Design review of a nanobody against the phosphocarrier protein HPr

The target is HPr, a small bacterial protein that carries a phosphoryl group in the sugar phosphotransferase system. The site takes in the beta strand at its N-terminus, a neighbouring strand and one face of an adjacent helix.

Target sequence: MRRCEVVIRKAVGLHARPAADFVRKAERFKSKVRLAKDGVWVNGKSILSILTLAAENGSVVVLEVKGEDEKEAFEALKAKLEDDT

Starting nanobody: DVQLVESGGGLVQPGGSLRLSCAASGFTSSLKTMGWFRQAPGKEREFIGAINWIRGITYYAVSEKGRFTISRDNSKNTLYLQMNSLRPEDTAVYYCAASKSASIVINADDYNYWGQGTLVTVSS

Predicted complex (target, then binder):
């Protein structure tokens, strides 16, 4: 299991388009993916679940990845969250 | 090129406090987070907490909430761990670690630089 805390620097936060892009990347991996904000955990492979986080620019989000391909998945998804586009 | 040296460990009674220091030398701008781990006898290294060096944002293990505080002094390249309300269960070797990741990682495998550790003993 791998976990990190990421500050969202995307101007529009983690909604609609950034959330969809994250899910598309996450679906490439077999690992279980979870995101959290303010102690509330959601399924990182579900766009609707991610939207419920209401993560804005400057929000602190926790990424958790667990599975056989967790190292590769973790690095790719962490990079996706760190991307400011 | 990066060296981390912990200090401040020692013997303390239950309920006491200690402040640990970690001096970084040879430190480059490529290092982005620093944190504290501990290892009790016979156990794996346990994440305590870390700070993003530039933004000053901290993340703590849930079990350490409220007793331990991480801070930094950028002018001295020094990381601190203030430990309060110490218990015998806090007896461990405390390690300073640094990572190139801009995000705070919690796994020891994700830290590239380590100090040699400082022993904290909590005993009456």
């Amino acid at each position: 299991m791998r976990r990190c805390e990421v500050v969202i620097r995307k101007a529009v936060g983690l909604h609609a388009r950034p959330a969809a892009d994250f899910v598309r990347k996450a679906e490439r991996f077999k690992s279980k993916v979870r995101l959290a904000k303010d102690g509330v955990w959601v399924n990182g492979k579900s766009i609707l679940s991610i939207l419920t986080l209401a993560a804005e620019n400057g929000s602190v989000v926790v990424l958790e990845v667990k599975g056989e391909d967790e190292k590769e998945a973790f690095e790719a998804l962490k990079a996706k969250l760190e991307d400011d586009t | 090129d990066v060296q981390l040296v912990e200090s401040g460990g020692g013997l303390v009674q239950p309920g006491g406090s200690l402040r640990l220091s970690c001096a970084a030398s040879g430190f480059t701008s490529s290092l982005k987070t620093m944190g504290w781990f501990r290892q009790a006898p016979g156990k794996e290294r346990e994440f305590i907490g870390a700070i993003n060096w530039i933004r000053g944002i901290t993340y703590y293990a849930v079990s350490e909430k409220g007793r331990f505080t991480i801070s930094r002094d950028n002018s001295k390249n020094t990381l601190y761990l203030q430990m309060n309300s110490l218990r015998p269960e806090d007896t461990a070797v405390y390690y300073c670690a640094a990572s190139k990741s801009a995000s705070i990682v919690i796994n020891a495998d994700d830290y590239n630089y380590w100090g040699q550790g400082t022993l904290v003993t909590v005993s009456s």

All structures and outcomes here are computed, with each effect inferred by comparing predicted interfaces rather than measured. Residues are numbered sequentially along each chain, not by an antibody scheme.

In the starting design, the nanobody's CDR3 runs alongside the target's first strand, with Ile104 and Ile106 making backbone hydrogen bonds to target Glu5 and Arg3. Binder Ser101, Ser103 and Val105 reach the helix, while Asp109 and Asp110 form salt bridges with target Arg2. From CDR2, Arg55 lies against target Arg9 and Tyr59 against target Glu5. Every edit is to the binder, and each mutant is built on and compared with the incumbent, the best design so far.

Tyr59Asp + Ile104Val is likely a large setback. The incumbent meets target Glu5 with both the Tyr59 ring and the Ile104 backbone, whereas the mutant cannot be placed reliably on the target. An aspartate could repel Glu5, and valine is a carbon smaller than isoleucine, but this pair alone cannot separate the two effects.

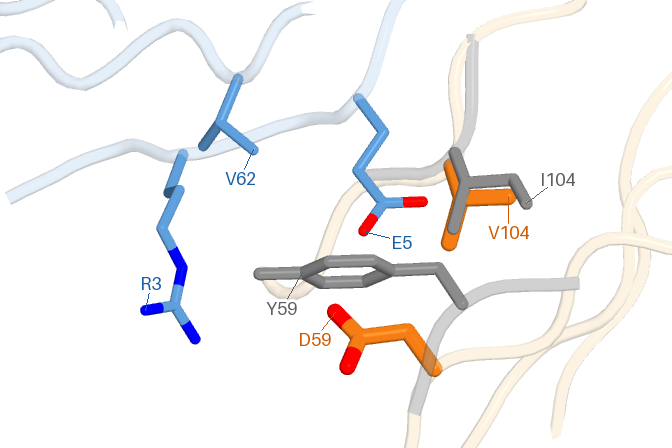
Tyr59Asp + Ile104Val near target Arg3, Glu5 and Val62, with old side chains in gray, new ones in orange and target residues in blue. Dashes in these pictures mark polar contacts in a single prediction; the description keeps to bonds found in a majority of the models.

If I had to sum up the prediction for Val105Tyr + Asn107Ser, it would be far worse. Binder Val105 rests against target Phe74, and Asn107 lies along target Arg2 while hydrogen bonding to the backbone of Met1 and Arg3. No dependable complex emerges for the mutant. Tyrosine may crowd the helix, and serine may be too short to reach both backbone partners.

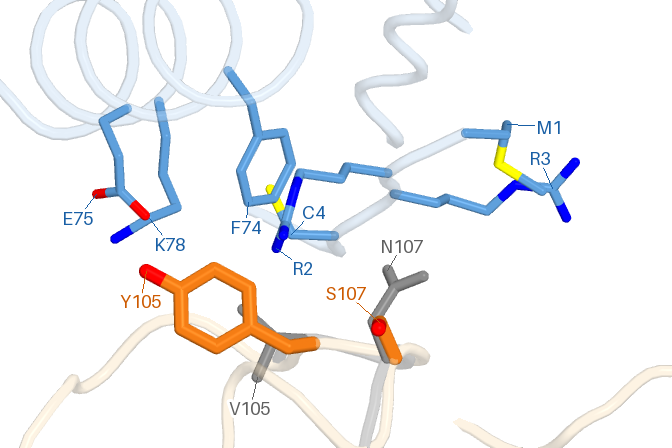
Val105Tyr + Asn107Ser overlaid on the incumbent's pose, with target Met1, Arg2, Arg3 and Phe74 among the residues shown.

With Ala108Glu, predicted affinity falls. Ala108, in CDR3, has no consistent contact with the target, yet the glutamate version leaves the binding mode uncertain. The contacts do not explain this loss.

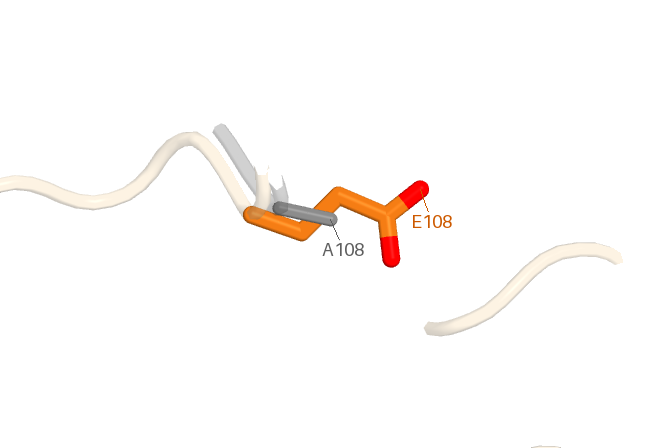
Ala108Glu, with no target residue near enough to be drawn.

Ile104Val on its own is likely a large setback. The incumbent's contact here is a backbone hydrogen bond to target Glu5, which valine could also make, but the mutant has no reliable placement. Perhaps the extra carbon of isoleucine helps hold CDR3 in shape. This edit is enough to account for a large loss in the first mutant, so the effect of Tyr59Asp remains unknown.

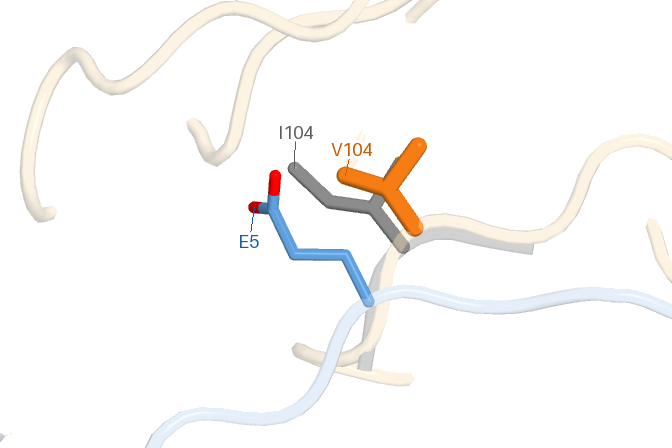
Ile104Val beside target Glu5.

In short, Ser103Gln + Ile106Leu is predicted to be much worse. Binder Ser103 sits among target Cys4, Val6 and Lys78 and hydrogen bonds to Glu82, while Ile106 lies against target Arg3 and pairs with its backbone. The mutant's position on the target is unresolved. Glutamine may be too long for the space between strand and helix, and leucine gives up the beta branching that favors an extended backbone.

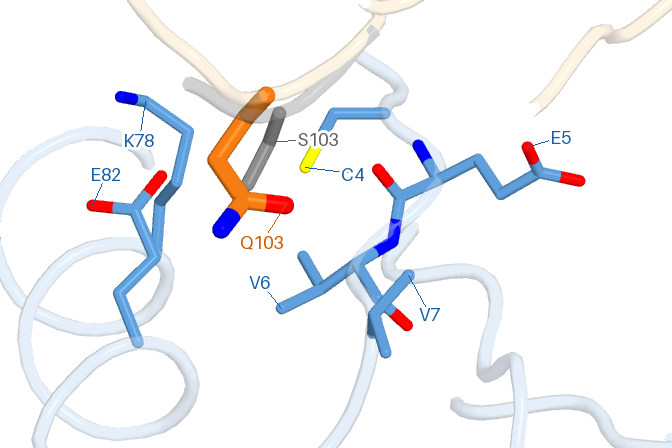
Ser103Gln overlaid on the incumbent's pose, near target Cys4, Val6, Lys78 and Glu82.

When the binder takes Ala102Gly + Ile106Thr, its modelled affinity drops. Ala102 only grazes target Glu82, whereas Ile106 is part of the pairing with target Arg3, and the new contacts are too uncertain to read. Glycine may loosen the loop, and threonine keeps the branching but offers less nonpolar surface to the arginine's aliphatic stem.

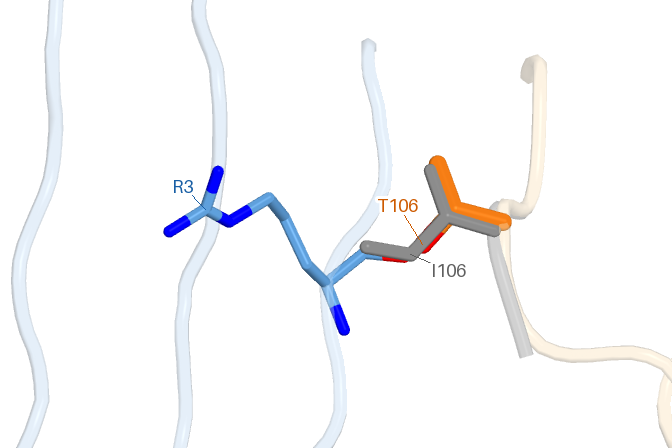
Ile106Thr beside target Arg3.

Val105Phe is likely a major step back. Valine meets target Phe74 in the incumbent, and although a second aromatic ring might seem a natural partner, the mutant finds no well-defined fit. The simplest inference is that a ring does not fit here while the strands stay paired, which also agrees with the mutant that carried Val105Tyr.

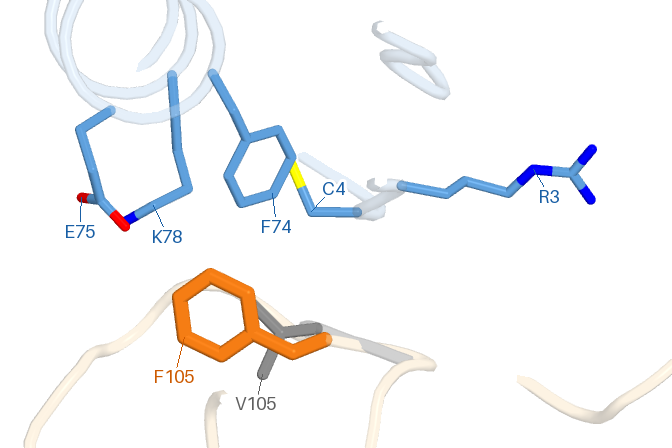
Val105Phe overlaid on the incumbent's pose, near target Cys4, Phe74, Glu75 and Lys78.

If I had to put the prediction for Ile57Gln in a word, it would be better. In CDR2, Ile57 only brushes target Glu5 and Val7, whereas glutamine hydrogen bonds to Glu5. An amide is a good donor for an acidic neighbour, and trading a marginal contact for that bond plausibly explains the gain. This mutant replaces the starting design as the incumbent.

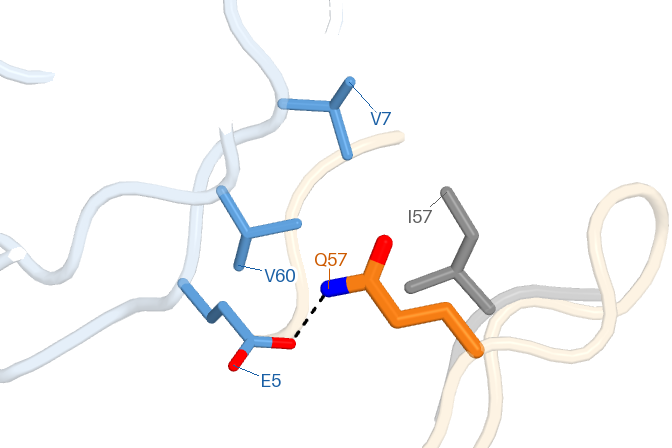
Ile57Gln with target Glu5, Val7 and Val60.

Through Asp110Glu, predicted affinity rises sharply. Binder Asp110 forms a salt bridge with target Arg2 but also sits close to the negative charge of target Glu75. Glutamate keeps the bridge without that close approach, probably because its extra methylene lets the carboxylate shift. Elsewhere, binder Val105 gains contact with target Cys4 and binder Ile106 with target Met1, suggesting that CDR3 seats more snugly. The incumbent now carries Ile57Gln + Asp110Glu.

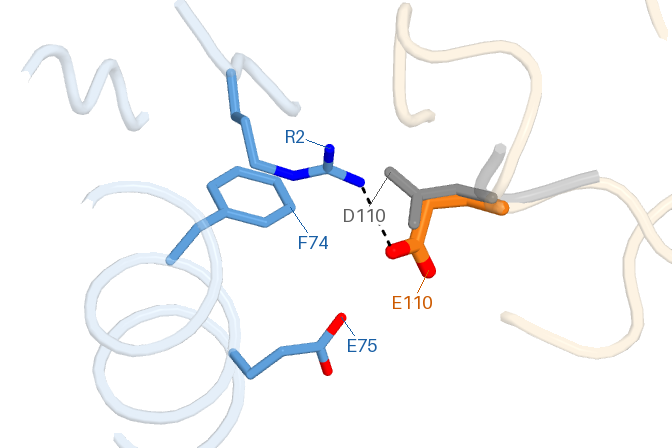
Asp110Glu with target Arg2, Phe74 and Glu75.

Ser103His + Ile106Glu is likely a severe setback. In the incumbent, Ser103 touches target Val6 and hydrogen bonds to Glu82, and Ile106 lies across target Met1 and Arg3. The mutant yields no trustworthy complex. Glutamate could in principle pair with Arg3, but lost nonpolar contact or the bulk of histidine may outweigh any such attraction.

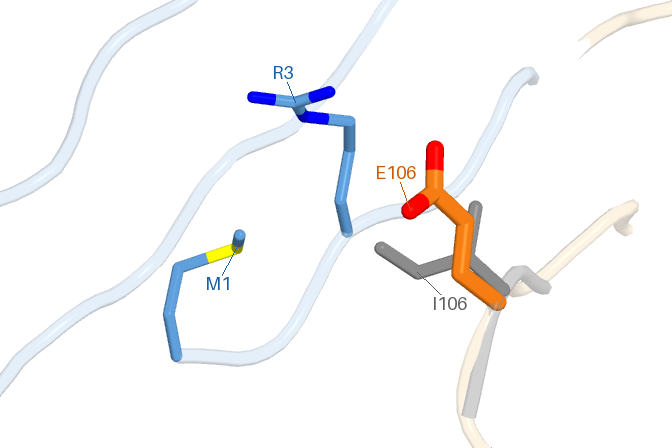
Ile106Glu overlaid on the incumbent's pose, beside target Met1 and Arg3.

The computed verdict on Tyr59Leu + Ser103Gly is far worse. Binder Tyr59 now spans target Arg3 and Glu5, and Ser103 supplies the bond to target Glu82. With both replaced, the nanobody's placement is unclear. Leucine lacks the ring's broad face, and glycine removes the hydroxyl while freeing the backbone, so either edit could be responsible.

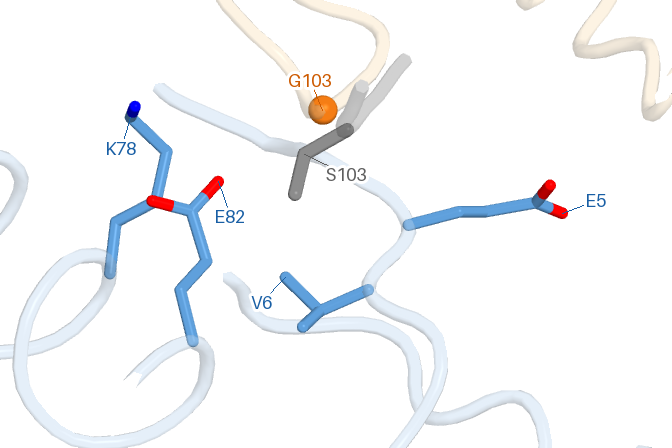
Ser103Gly with target Glu5, Val6, Lys78 and Glu82.

With Ser103Asn alone, expected affinity falls steeply. Serine fits against target Val6 while bonding to Glu82, but asparagine, though also a hydrogen bond donor, gives no settled binding mode. Polarity is apparently not enough. The space seems to suit a very small side chain, which may also have mattered in the glutamine and histidine mutants.

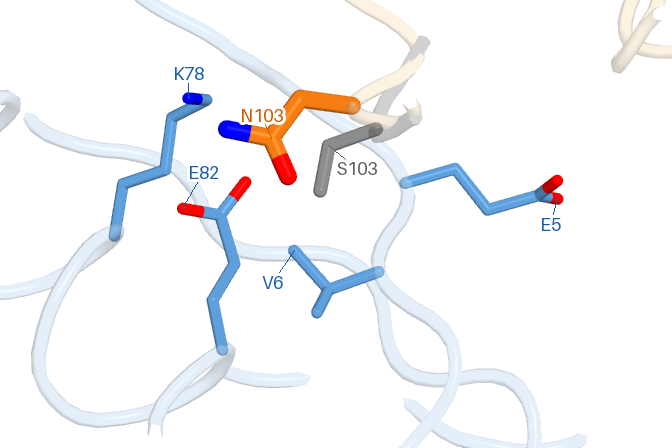
Ser103Asn overlaid on the incumbent's pose, near target Val6, Lys78 and Glu82.

Tyr59Arg + Ser103Asp is likely a large loss. It replaces the ring lying over target Arg3 and Glu5 along with the serine bonded to target Glu82, and no reliable arrangement is predicted. Each edit risks repulsion, arginine from target Arg3 and aspartate from Glu82, although each also has an opposite charge nearby. Their shares of the loss cannot be separated.

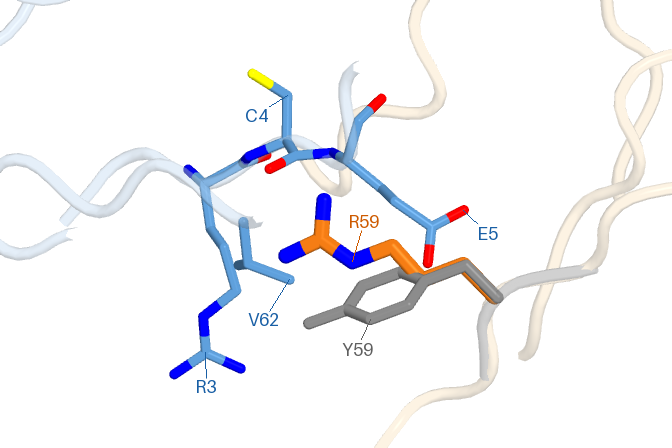
Tyr59Arg overlaid on the incumbent's pose, near target Arg3, Glu5 and Val62.

In a word, the prediction for Arg55Trp + Gln57Ile is better. Binder Arg55 touches target Val7 in the incumbent, and in the starting design it sat near the like charge of target Arg9. Tryptophan covers both Val7 and Arg9 with a broad, uncharged ring. The restored Ile57 gives up the hydrogen bond to target Glu5 and rests on target Val60. Binder Tyr59 also gains contact with target Val62, and binder Ser101 adds a hydrogen bond to target Glu82. The two edits may together form a better nonpolar patch against the sheet, but neither is tested alone in this background. Both are carried forward, alongside Glu110.

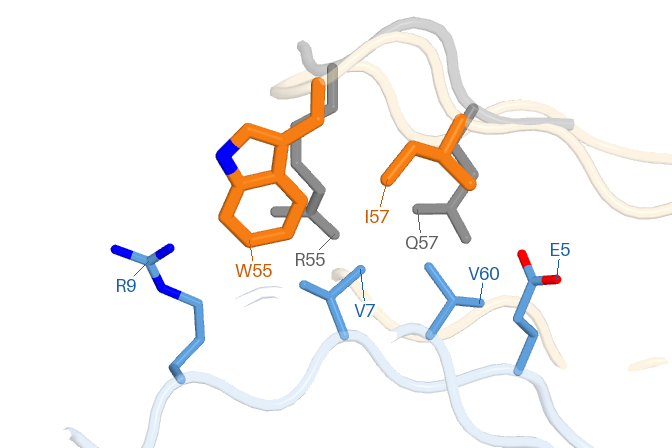
Arg55Trp + Gln57Ile with target Glu5, Val7, Arg9 and Val60.

When Trp55Asp + Ile106Tyr is applied, predicted affinity drops a long way. Asp55 makes only glancing contact with target Arg9, despite the opposite charge, and no longer covers Val7. Tyr106 keeps the backbone bond and contact with target Arg3 and reaches Glu5 with a hydrogen bond, but it leaves Met1. Binder Tyr59 loses target Arg3 and Val62, while binder Glu110 gains contact with target Phe74. The new contacts appear not to repay the lost packing, though the blame cannot be assigned to one edit.

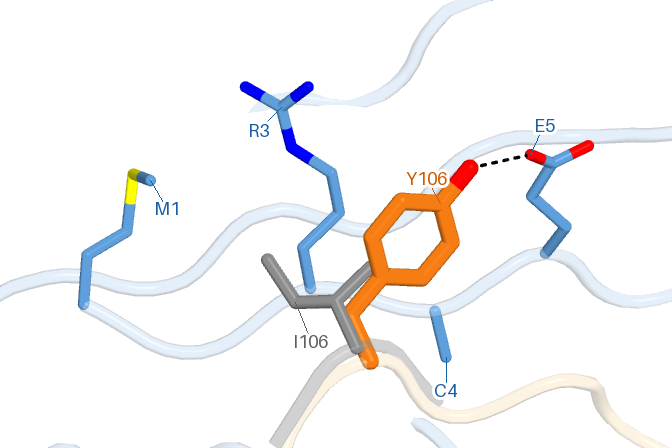
Ile106Tyr with target Met1, Arg3, Cys4 and Glu5.

Ile104Arg is likely a major setback. Ile104 pairs with target Glu5 through its backbone, and the arginine mutant cannot be positioned with any certainty, despite offering that glutamate an opposite charge. Since both a smaller nonpolar residue and a longer charged one fare badly, the shape of isoleucine may support the loop in a way the target contacts do not reveal.

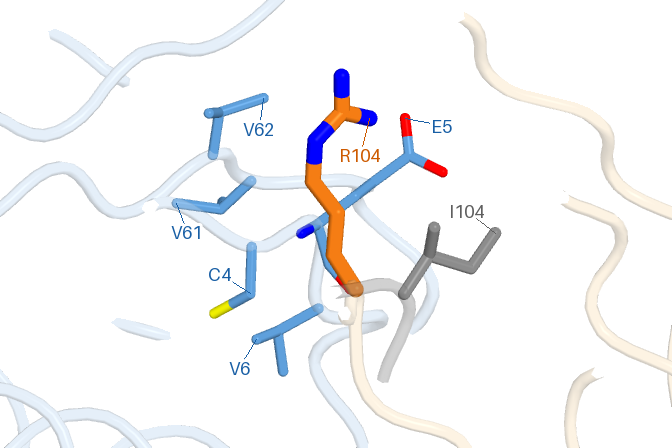
Ile104Arg overlaid on the incumbent's pose, near target Cys4, Glu5, Val6 and Val62.

If I had to sum up Ser103Met + Val105Gln, it would be as far worse in the prediction. The incumbent's Val105 nestles among target Cys4, Phe74 and Lys78, with Ser103 nearby against target Val6 and Glu82. The mutant has no convincing fit. Methionine adds bulk and removes the hydroxyl, and glutamine brings a polar group into a largely nonpolar recess, so both are plausible causes.

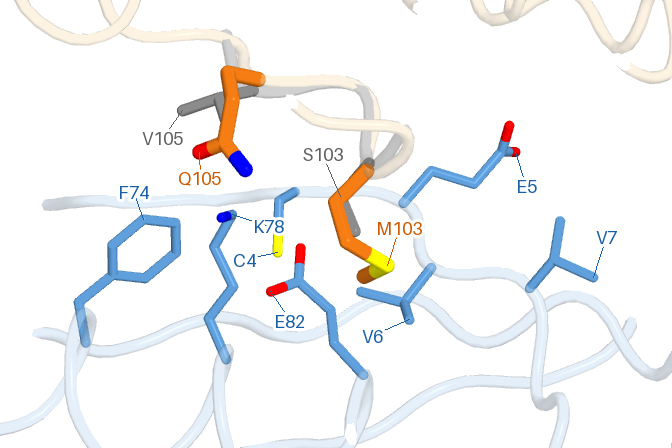
Ser103Met + Val105Gln overlaid on the incumbent's pose, near target Cys4, Val6, Phe74, Lys78 and Glu82.

The best design overall is the starting nanobody with Arg55Trp + Asp110Glu, position 57 having returned to isoleucine. It is predicted to bind far better than the start, and its interface is modelled with confidence.

Final nanobody: DVQLVESGGGLVQPGGSLRLSCAASGFTSSLKTMGWFRQAPGKEREFIGAINWIWGITYYAVSEKGRFTISRDNSKNTLYLQMNSLRPEDTAVYYCAASKSASIVINADEYNYWGQGTLVTVSS

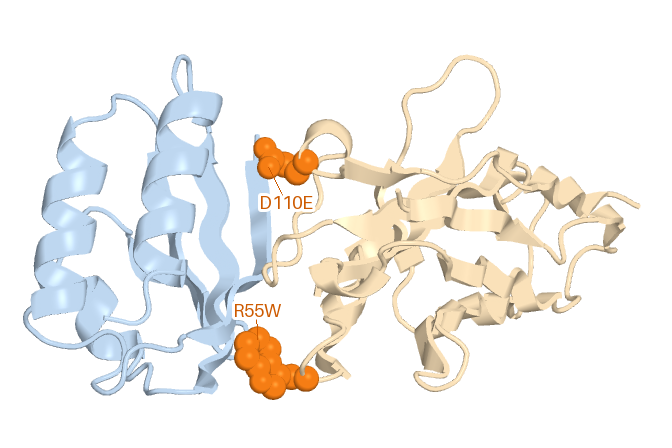
The whole final complex, with the target in pale blue, the binder in pale orange and the side chains changed by Arg55Trp + Asp110Glu as orange spheres.

The predictions favor a binder whose CDR3 pairs with the target's first strand and keeps compact side chains toward the helix. That means isoleucine at binder positions 104 and 106 for the pairing with target Glu5 and Arg3, serine at 103 for the bond to target Glu82, and valine at 105 against target Cys4, Phe74 and Lys78. Single edits support the choices at 103, 104 and 105, while the evidence for 106 comes only from pairs. Around this core, binder Ser101 bonds to target Lys78 and Glu82, and binder Asn107 holds the backbone of target Met1 and Arg3. Acidic residues at binder positions 109 and 110 engage target Arg2, with glutamate preferred at 110, apparently because it stays clear of target Glu75.

In CDR2, the predictions favor aromatic and nonpolar cover for the sheet: Trp55 over target Val7 and Arg9, Ile57 on target Val60, and Tyr59 across target Arg3, Glu5 and Val62. These preferences rest on paired edits, and glutamine is favored at 57 in the starting background. The predictions argue against adding bulk at binder positions 103 or 105, replacing Ile104, putting glutamate at 108, or giving up a well-fitted side chain for a charged one merely because the target has an opposite charge nearby.